The target is the DUF1934 domain-containing protein from Mycoplasma tauri.

Target sequence: MKIIFKSLVKQPNVEDTHVNIEVQANCETFVDDKLNEWKIFTFKESENDIAVRFEISTNKLRIYRDNASLIFELGVKNHNSTIDTSSKTFIPITTLLKSIDFEKNKANYELYIQNKESNSEVLISECFVELEIKK

Starting nanobody, numbered sequentially along the chain: QVQLVESGGGLVQAGGSLRLSCAASGSTSGIFFMGWYRQAPGKQRDFLAVITRAGVTFYADSVKGRFTISRDNAKNTAYLQMNSLKVEDTAVYYCAAIPLVSLDGDYWGQGTQVTVSS

Computed backbone of the complex, before any changes:
Amino acid sequence: MKIIFKSLVKQPNVEDTHVNIEVQANCETFVDDKLNEWKIFTFKESENDIAVRFEISTNKLRIYRDNASLIFELGVKNHNSTIDTSSKTFIPITTLLKSIDFEKNKANYELYIQNKESNSEVLISECFVELEIKK
Amino acid sequence: QVQLVESGGGLVQAGGSLRLSCAASGSTSGIFFMGWYRQAPGKQRDFLAVITRAGVTFYADSVKGRFTISRDNAKNTAYLQMNSLKVEDTAVYYCAAIPLVSLDGDYWGQGTQVTVSS
Repeated sequence: MKIIFKSLVKQPNVEDTHVNIEVQANCETFVDDKLNEWKIFTFKESENDIAVRFEISTNKLRIYRDNASLIFELGVKNHNSTIDTSSKTFIPITTLLKSIDFEKNKANYELYIQNKESNSEVLISECFVELEIKK
Repeated sequence: QVQLVESGGGLVQAGGSLRLSCAASGSTSGIFFMGWYRQAPGKQRDFLAVITRAGVTFYADSVKGRFTISRDNAKNTAYLQMNSLKVEDTAVYYCAAIPLVSLDGDYWGQGTQVTVSS
């Protein structure tokens, strides 16, 4: 199927980054062992053939990319995410899913990184994503 | 499109210091990490250091305490201060720019040679 992948990434003191691309995607549905319904979209973002796996439910989101494993639960800071810096150096990321729309495949989330020197959590981006099914 | 230009490499005696610079140009607003890597002849590319736009740093154990990464966001430039250099630090040093959301993947410079003589 064809989808429109839309993304708005906001970073402090940086111009917003917009992505709006039409891609060929596969969409599968399943019900997990706790009876949660999931949609799984797989597609390539660009001519560089970077594969994306986007898993969405009513209250959870998972995004797997070449350089990132992002795990979200609605309203909960989640510490099980990582970003790879191109040498298998996985940097731990804290996620916060602020809102999710399972029917429209939309989500709003924040990413944080730990600053070990100041023992603080630093907001690095706020993201808005949508997978619009094109008919 | 991001273009990276490294500078500051050269020949230095063991125990000496060098400061590398990496200037980024083009569509730089999507860049999340800027980092330094090196590759000695016949070896794989090694991670050295990376810095976020917010200034949070990560270092390889092999260079912790000797190398310091910094970044000037206004100039879109990353720096690597290398102190107490050893012969085994001899390599081509590469700058990388790594976006959070990338349609084109990671961006790499052409590299700058650092040679440490005993």

All structures and binding outcomes here are computed predictions, not measurements.

## Mutant 1

F32L/F33L/L100V/D104S is predicted to improve binding and becomes the reference on which further changes are made. In the binder's CDR3, D104 made a backbone hydrogen bond to target N48, whereas S104 lies against target I50 and N67 and bonds to the backbone of D66 and N67. A small hydroxyl may suit this loop better than a carboxylate.

The pose shifts, and binder position 100 trades target I83 and L111 for V9 and Q11. In CDR1, L32 retains target I124, while L33 gives up most of the phenylalanine's packing. No single change can be credited.

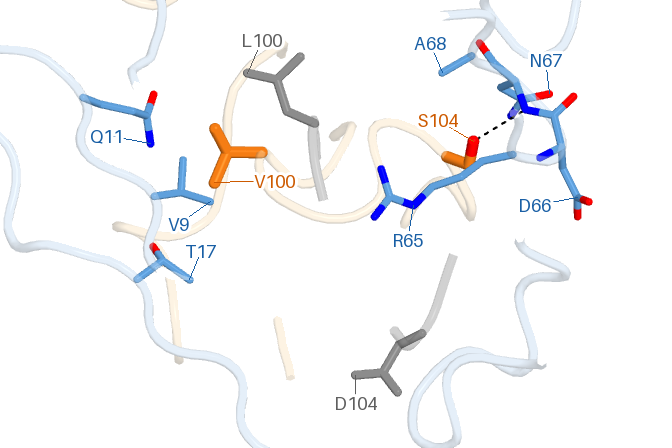
D104S and L100V near target V9, Q11, D66 and N67, with old side chains gray, new ones orange and target residues blue. Dashes in these pictures mark polar contacts in a single prediction; a bond that most other predictions lack is treated as absent in the text.

## Mutant 2

With A54W/D106Q, predicted binding is much weaker than the reference's. In CDR2, A54 only grazed target V122, and tryptophan reaches both V122 and I124. Position 106 in CDR3 stays marginal. Binder S29 loses its bond to target Q11, and binder V56 and V101 lose packing, so the bulky ring may be accommodated at the expense of other contacts.

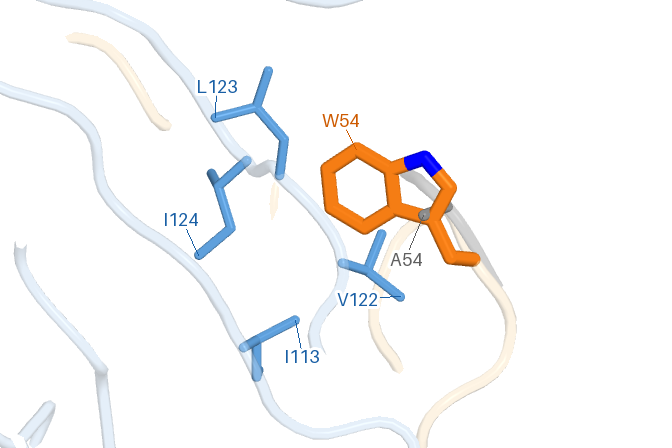
A54W beside target I113, V122 and I124.

## Mutant 3

F58L/Y107E is predicted to impair binding severely. The CDR2 ring of F58 covers target I91, P92 and I113, but leucine reaches only I91. Position 107 in CDR3 has no stable contact before or after. Poorer coverage of the hydrophobic patch is a plausible cause, although binder L103 also leaves target L70 and I83.

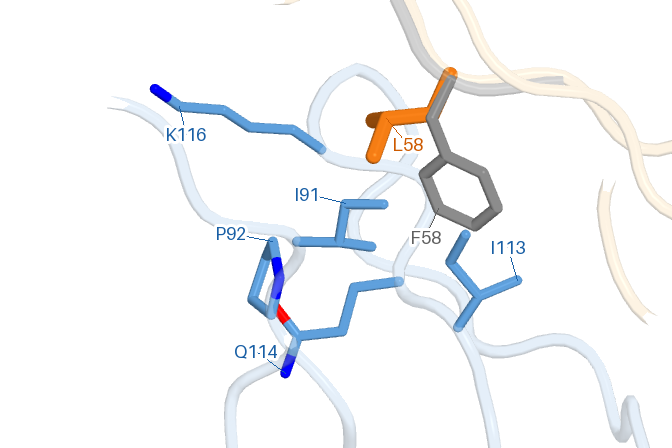
F58L with target I91, P92 and I113.

## Mutant 4

Predicted binding is reduced by L103S/Y107N. In CDR3, L103 rests on target A68, L70 and I83, while serine merely brushes E45 and R65. Binder position 107 remains unengaged. The pose shifts and gains backbone hydrogen bonds, which apparently do not make up for the missing nonpolar contact.

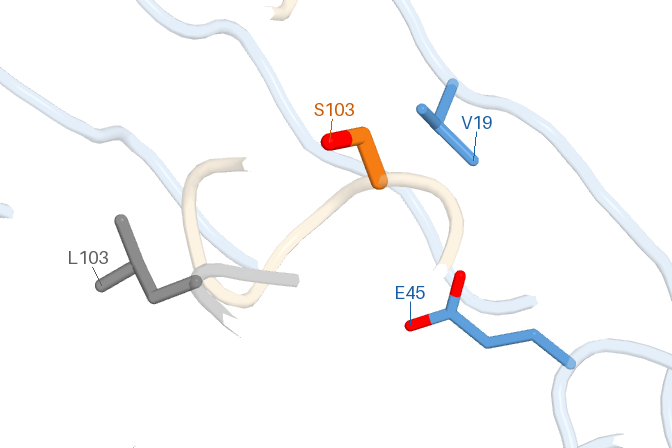
L103S near target V19 and E45.

## Mutant 5

The CDR3 changes S102E/L103I/D106S/Y107L weaken predicted binding. Binder E102 and S106 add hydrogen bonds to target Y109 and N67, respectively, and binder L107 makes no lasting contact. Position 103 moves from target A68, L70 and I83 to F5, I21 and F43. These contacts do not readily explain the loss, though placing glutamate near nonpolar residues may carry a desolvation cost.

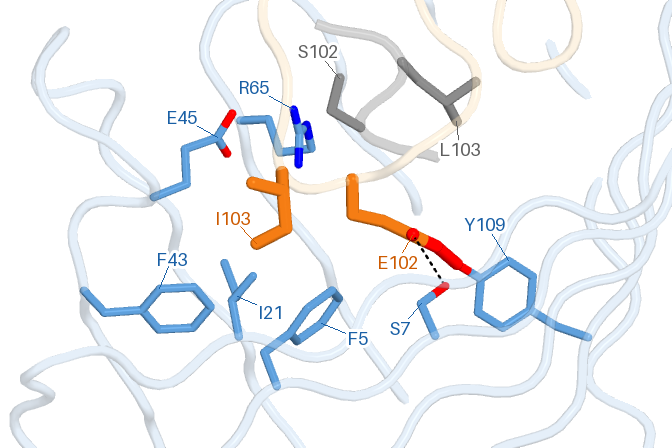
L103I and S102E among target F5, I21, F43, R65 and Y109.

## Mutant 6

V56R/F58A/P99T/S102E greatly reduces predicted binding. The complex cannot be modelled reliably, so its contacts are unknown. In the reference, binder V56 and F58 together cover target I91, P92, I113 and N115. Adding a charge and removing the ring could undo that CDR2 packing, but the two CDR3 changes may contribute.

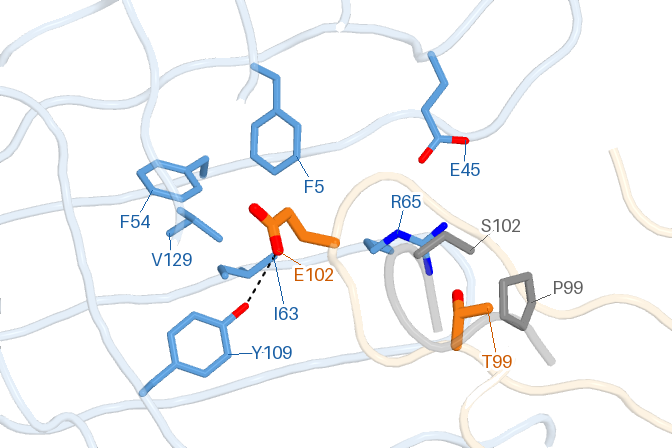
S102E and P99T with target F5, E45, R65 and Y109.

## Mutant 7

For L33D/V56F/V100K/S102M, predicted binding is far weaker. No dependable pose emerges. Charges replace binder L33, which lies near target I83 and I91, and binder V100, which sits against target V9 and Q11. Burying either charge could be costly, though that cannot be separated from the added bulk at binder positions 56 and 102.

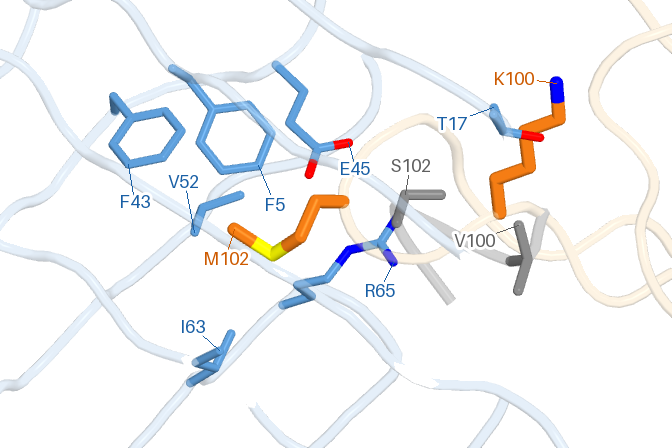
S102M and V100K with target F5, T17, E45 and R65.

## Mutant 8

F58Y/D106S is predicted to impair binding. The tyrosine keeps target I91 and I113 and bonds to the Q114 backbone, but no longer packs against P92. Binder S106 stays peripheral. Meanwhile, binder V101 loses target V19 and R65, and binder L103 leaves target L70. This CDR3 rearrangement may outweigh the extra hydrogen bond.

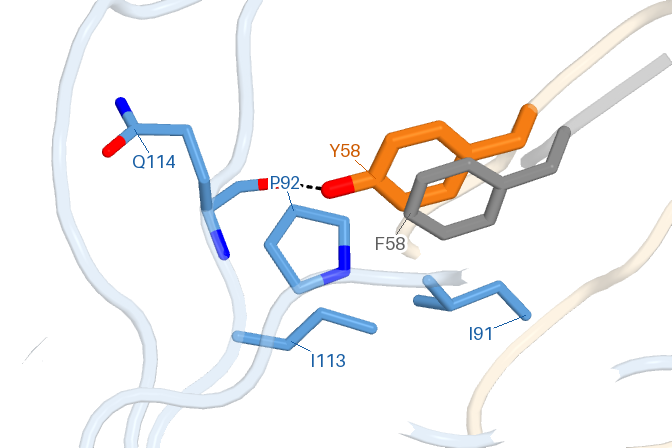
F58Y beside target I91, P92, I113 and Q114.

## Mutant 9

Predicted binding falls sharply with S29I/L33V/T52R/I98P. The binder's placement is uncertain, leaving only the reference contacts to reason from. Arginine may be too large where CDR2's T52 meets target I113, and proline at binder position 98 could distort the base of CDR3. The CDR1 changes are also possible causes.

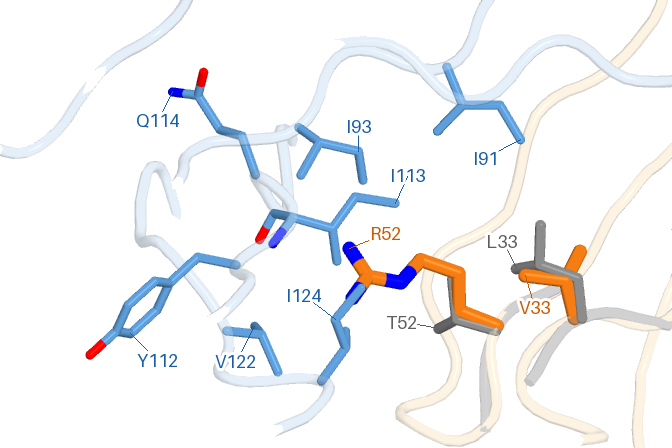
T52R and L33V, overlaid on the reference pose, near target I91, I113 and I124.

## Mutant 10

R53Q/S104T gives weaker predicted binding. In CDR2, glutamine keeps contact with target V14 but loses the arginine's hydrogen bond to Q11. In a shifted pose, binder T104 makes a backbone bond to target R65 in place of serine's bonds to D66 and N67. Even one extra methyl may fit that loop poorly, although either change could be responsible.

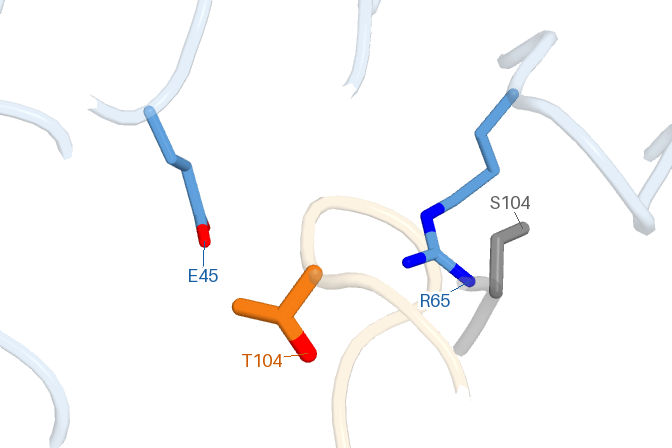
S104T near target E45 and R65.

## Mutant 11

S29D/I31Y/S104V/G105L is predicted to impair binding greatly. In CDR1, D29 brings a negative charge close to target E15, and binder Y31 finds no consistent partner. In CDR3, V104 has no hydroxyl to offer the target's D66 and N67 backbone, and binder L105 makes only glancing contacts. Repulsion and lost hydrogen bonds probably both contribute.

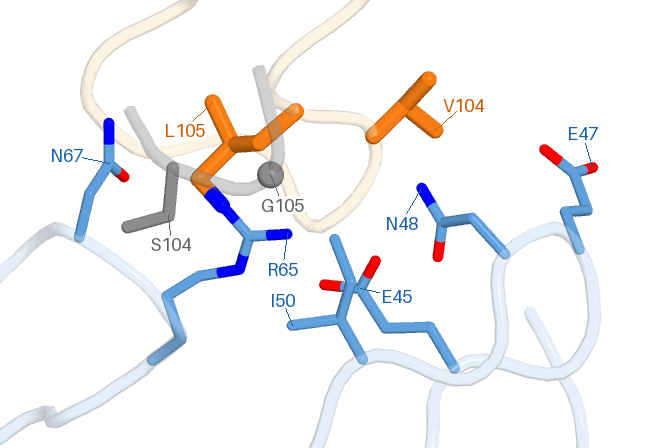
S104V and G105L near target N48, I50, R65 and N67.

## Mutant 12

With F58I/G105S, predicted binding is greatly reduced. The model is too uncertain to assign contacts. Isoleucine may cover target I91, P92 and I113 less well than a flat ring, while replacing glycine could restrict the CDR3 backbone near target I50 and N67.

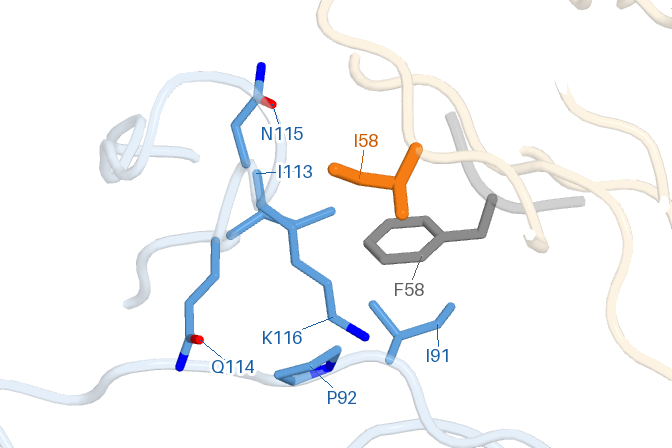
F58I with target I91, P92 and I113.

## Mutant 13

L33E/P99Y/V100S/S104G lowers predicted binding. The binder shifts toward polar contacts: its E33 bonds to target Q11, and its S100 and D106 engage target R65, the latter through a salt bridge. Binder Y99 only skims target V19. These gains seem insufficient to replace V100's packing, S104's hydrogen bonds and the contacts lost by binder S29, L32 and T52.

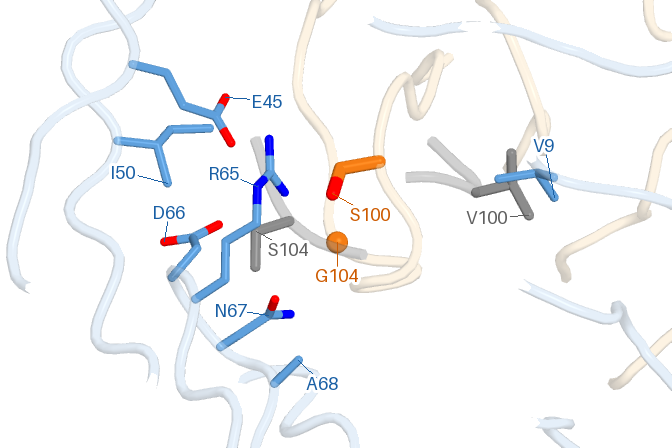
S104G and V100S with target V9, R65, D66 and N67.

## Mutant 14

Predicted binding is much weaker for S29Y/F58V. Without a trustworthy pose, any explanation is tentative. Valine is probably too short to span the target patch under binder F58, and tyrosine might disturb the CDR1 backbone where it bonds to target Q11.

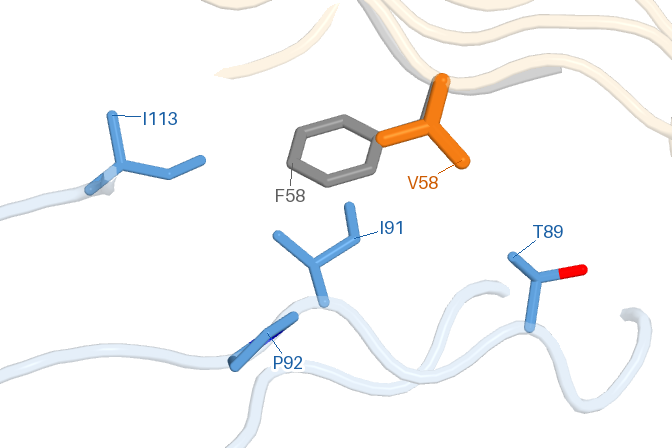
F58V, overlaid on the reference pose, near target I91, P92 and I113.

## Mutant 15

L32Q/S102W/S104D/G105D is predicted to weaken binding. Where binder S102 offered a backbone bond, tryptophan packs against target F5, V52, I63, R65 and V129 and bonds to Y109. Binder Q32 keeps target I124, and binder D105 meets target N48. However, the pose shifts, and the bonds from binder positions 29 and 104 disappear. Filling this largely hydrophobic site may cost more elsewhere than it returns.

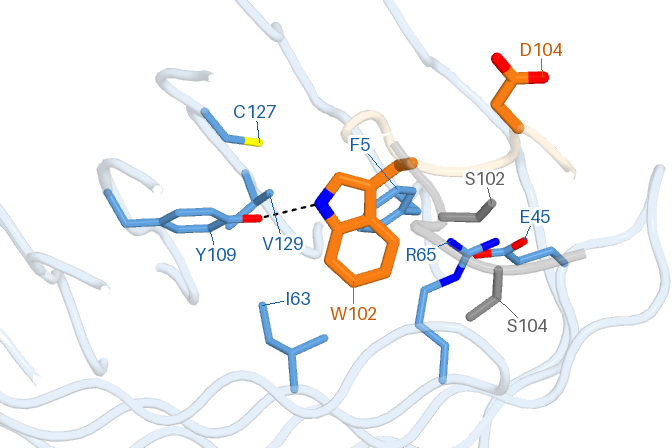
S102W and S104D among target F5, I63, R65, Y109 and V129.

## Mutant 16

S29A/G30R is predicted to improve binding greatly, and this mutant becomes the reference. Binder G30 scarcely reached target T17, whereas arginine forms a salt bridge with target E47. Binder A29 keeps the backbone bond to target Q11, adds one to T17 and rests against E15. Binder I31 also gains a backbone bond to target Q11, and binder V101 reaches target F5. A positive charge plausibly suits this acidic edge, and CDR1 appears better seated, but neither change is tested alone.

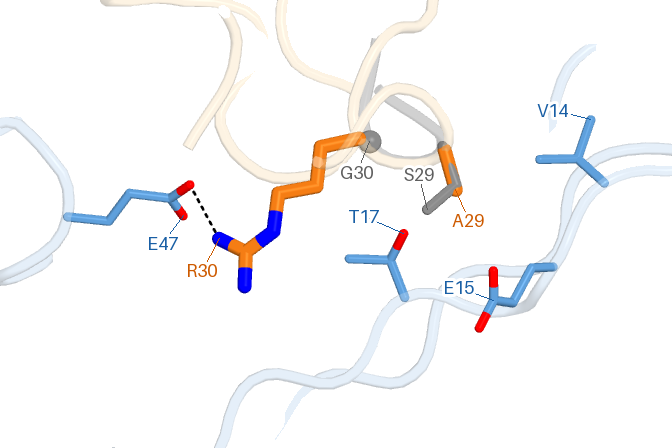
S29A and G30R near target V14, E15, T17 and E47.

## Mutant 17

Against the new reference, A29S/L33F/V100A/S102T makes predicted binding far weaker. Binder S29 keeps alanine's contacts, and binder T102 makes a backbone bond to target R65. Binder F33 packs against target I83, I91, I113 and I124, where leucine made little contact. Yet CDR3 loses packing: A100 retains only target V9, V101 leaves target F5, and L103 leaves target A68 and L70. The larger ring may be displacing that loop.

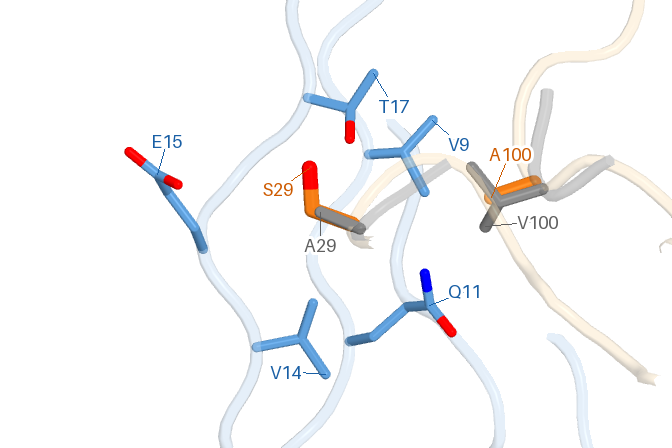
A29S and V100A with target V9, Q11, E15 and T17.

## Mutant 18

Predicted binding is essentially unchanged by A29S/V100A/S102T/G105P, so the reference stays. Binder S29 and A100 keep target Q11 but lose T17, while binder T102 and P105 make only light contact. The salt bridge from binder R30 disappears, suggesting that it is not indispensable.

Three of these changes are shared with mutant 17. That points to L33F as the likely problem there, unless G105P compensates here.

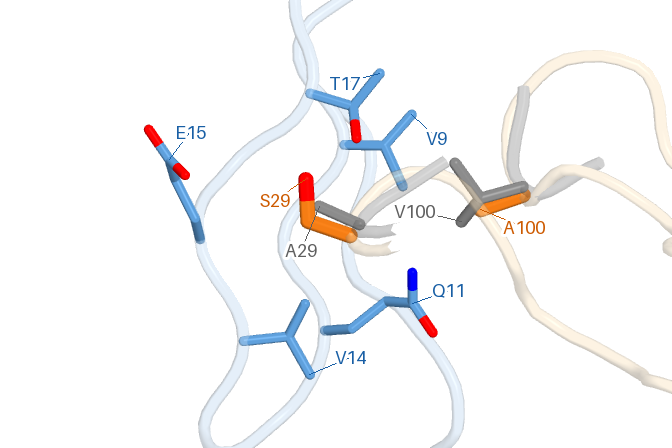
A29S and V100A beside target V9, Q11, E15 and T17.

## What the predictions favor

The best design is mutant 16, which carries S29A/G30R/F32L/F33L/L100V/D104S. Its interface is modelled with confidence, and its predicted binding is much stronger than that of the starting nanobody.

Final sequence: QVQLVESGGGLVQAGGSLRLSCAASGSTARILLMGWYRQAPGKQRDFLAVITRAGVTFYADSVKGRFTISRDNAKNTAYLQMNSLKVEDTAVYYCAAIPVVSLSGDYWGQGTQVTVSS

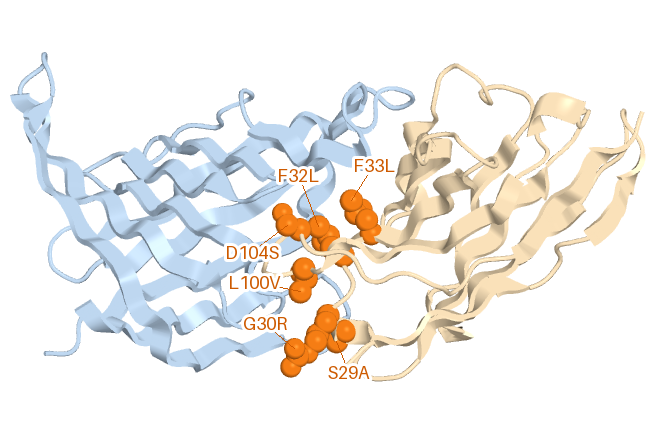
The final complex, with the target pale blue, the binder pale orange and side chains that differ from the start as orange spheres.

Every mutant combines changes, so preferences at single positions are inferences. In CDR1, the predictions favor a small, uncharged residue at 29 followed by arginine, with the loop's backbone bonding to target Q11 and T17. Leucine at 32 covers target I124, and leucine is preferred at 33 even though phenylalanine touches more of the target.

In CDR2, they favor F58 over target I91, P92 and I113, as every mutant replacing it fares worse, even with tyrosine. Binder V50, T52 and V56 extend this packing, and binder R53 bonds to target Q11. Framework Y37 and F47 hold target T85.

In CDR3, the favored pattern is a small nonpolar residue at 100, valine at 101 against target F5 and V19, leucine at 103 against target A68, L70 and I83, and serine at 104 bonding to the target's N67 backbone. Position 102 does best as serine or threonine.

The predictions argue against an acidic residue beside target E15, charges at binder positions 33, 56 and 100, and large side chains at 54 or 102. Above all, they favor keeping all three loops seated together over adding contacts in one place at the expense of another.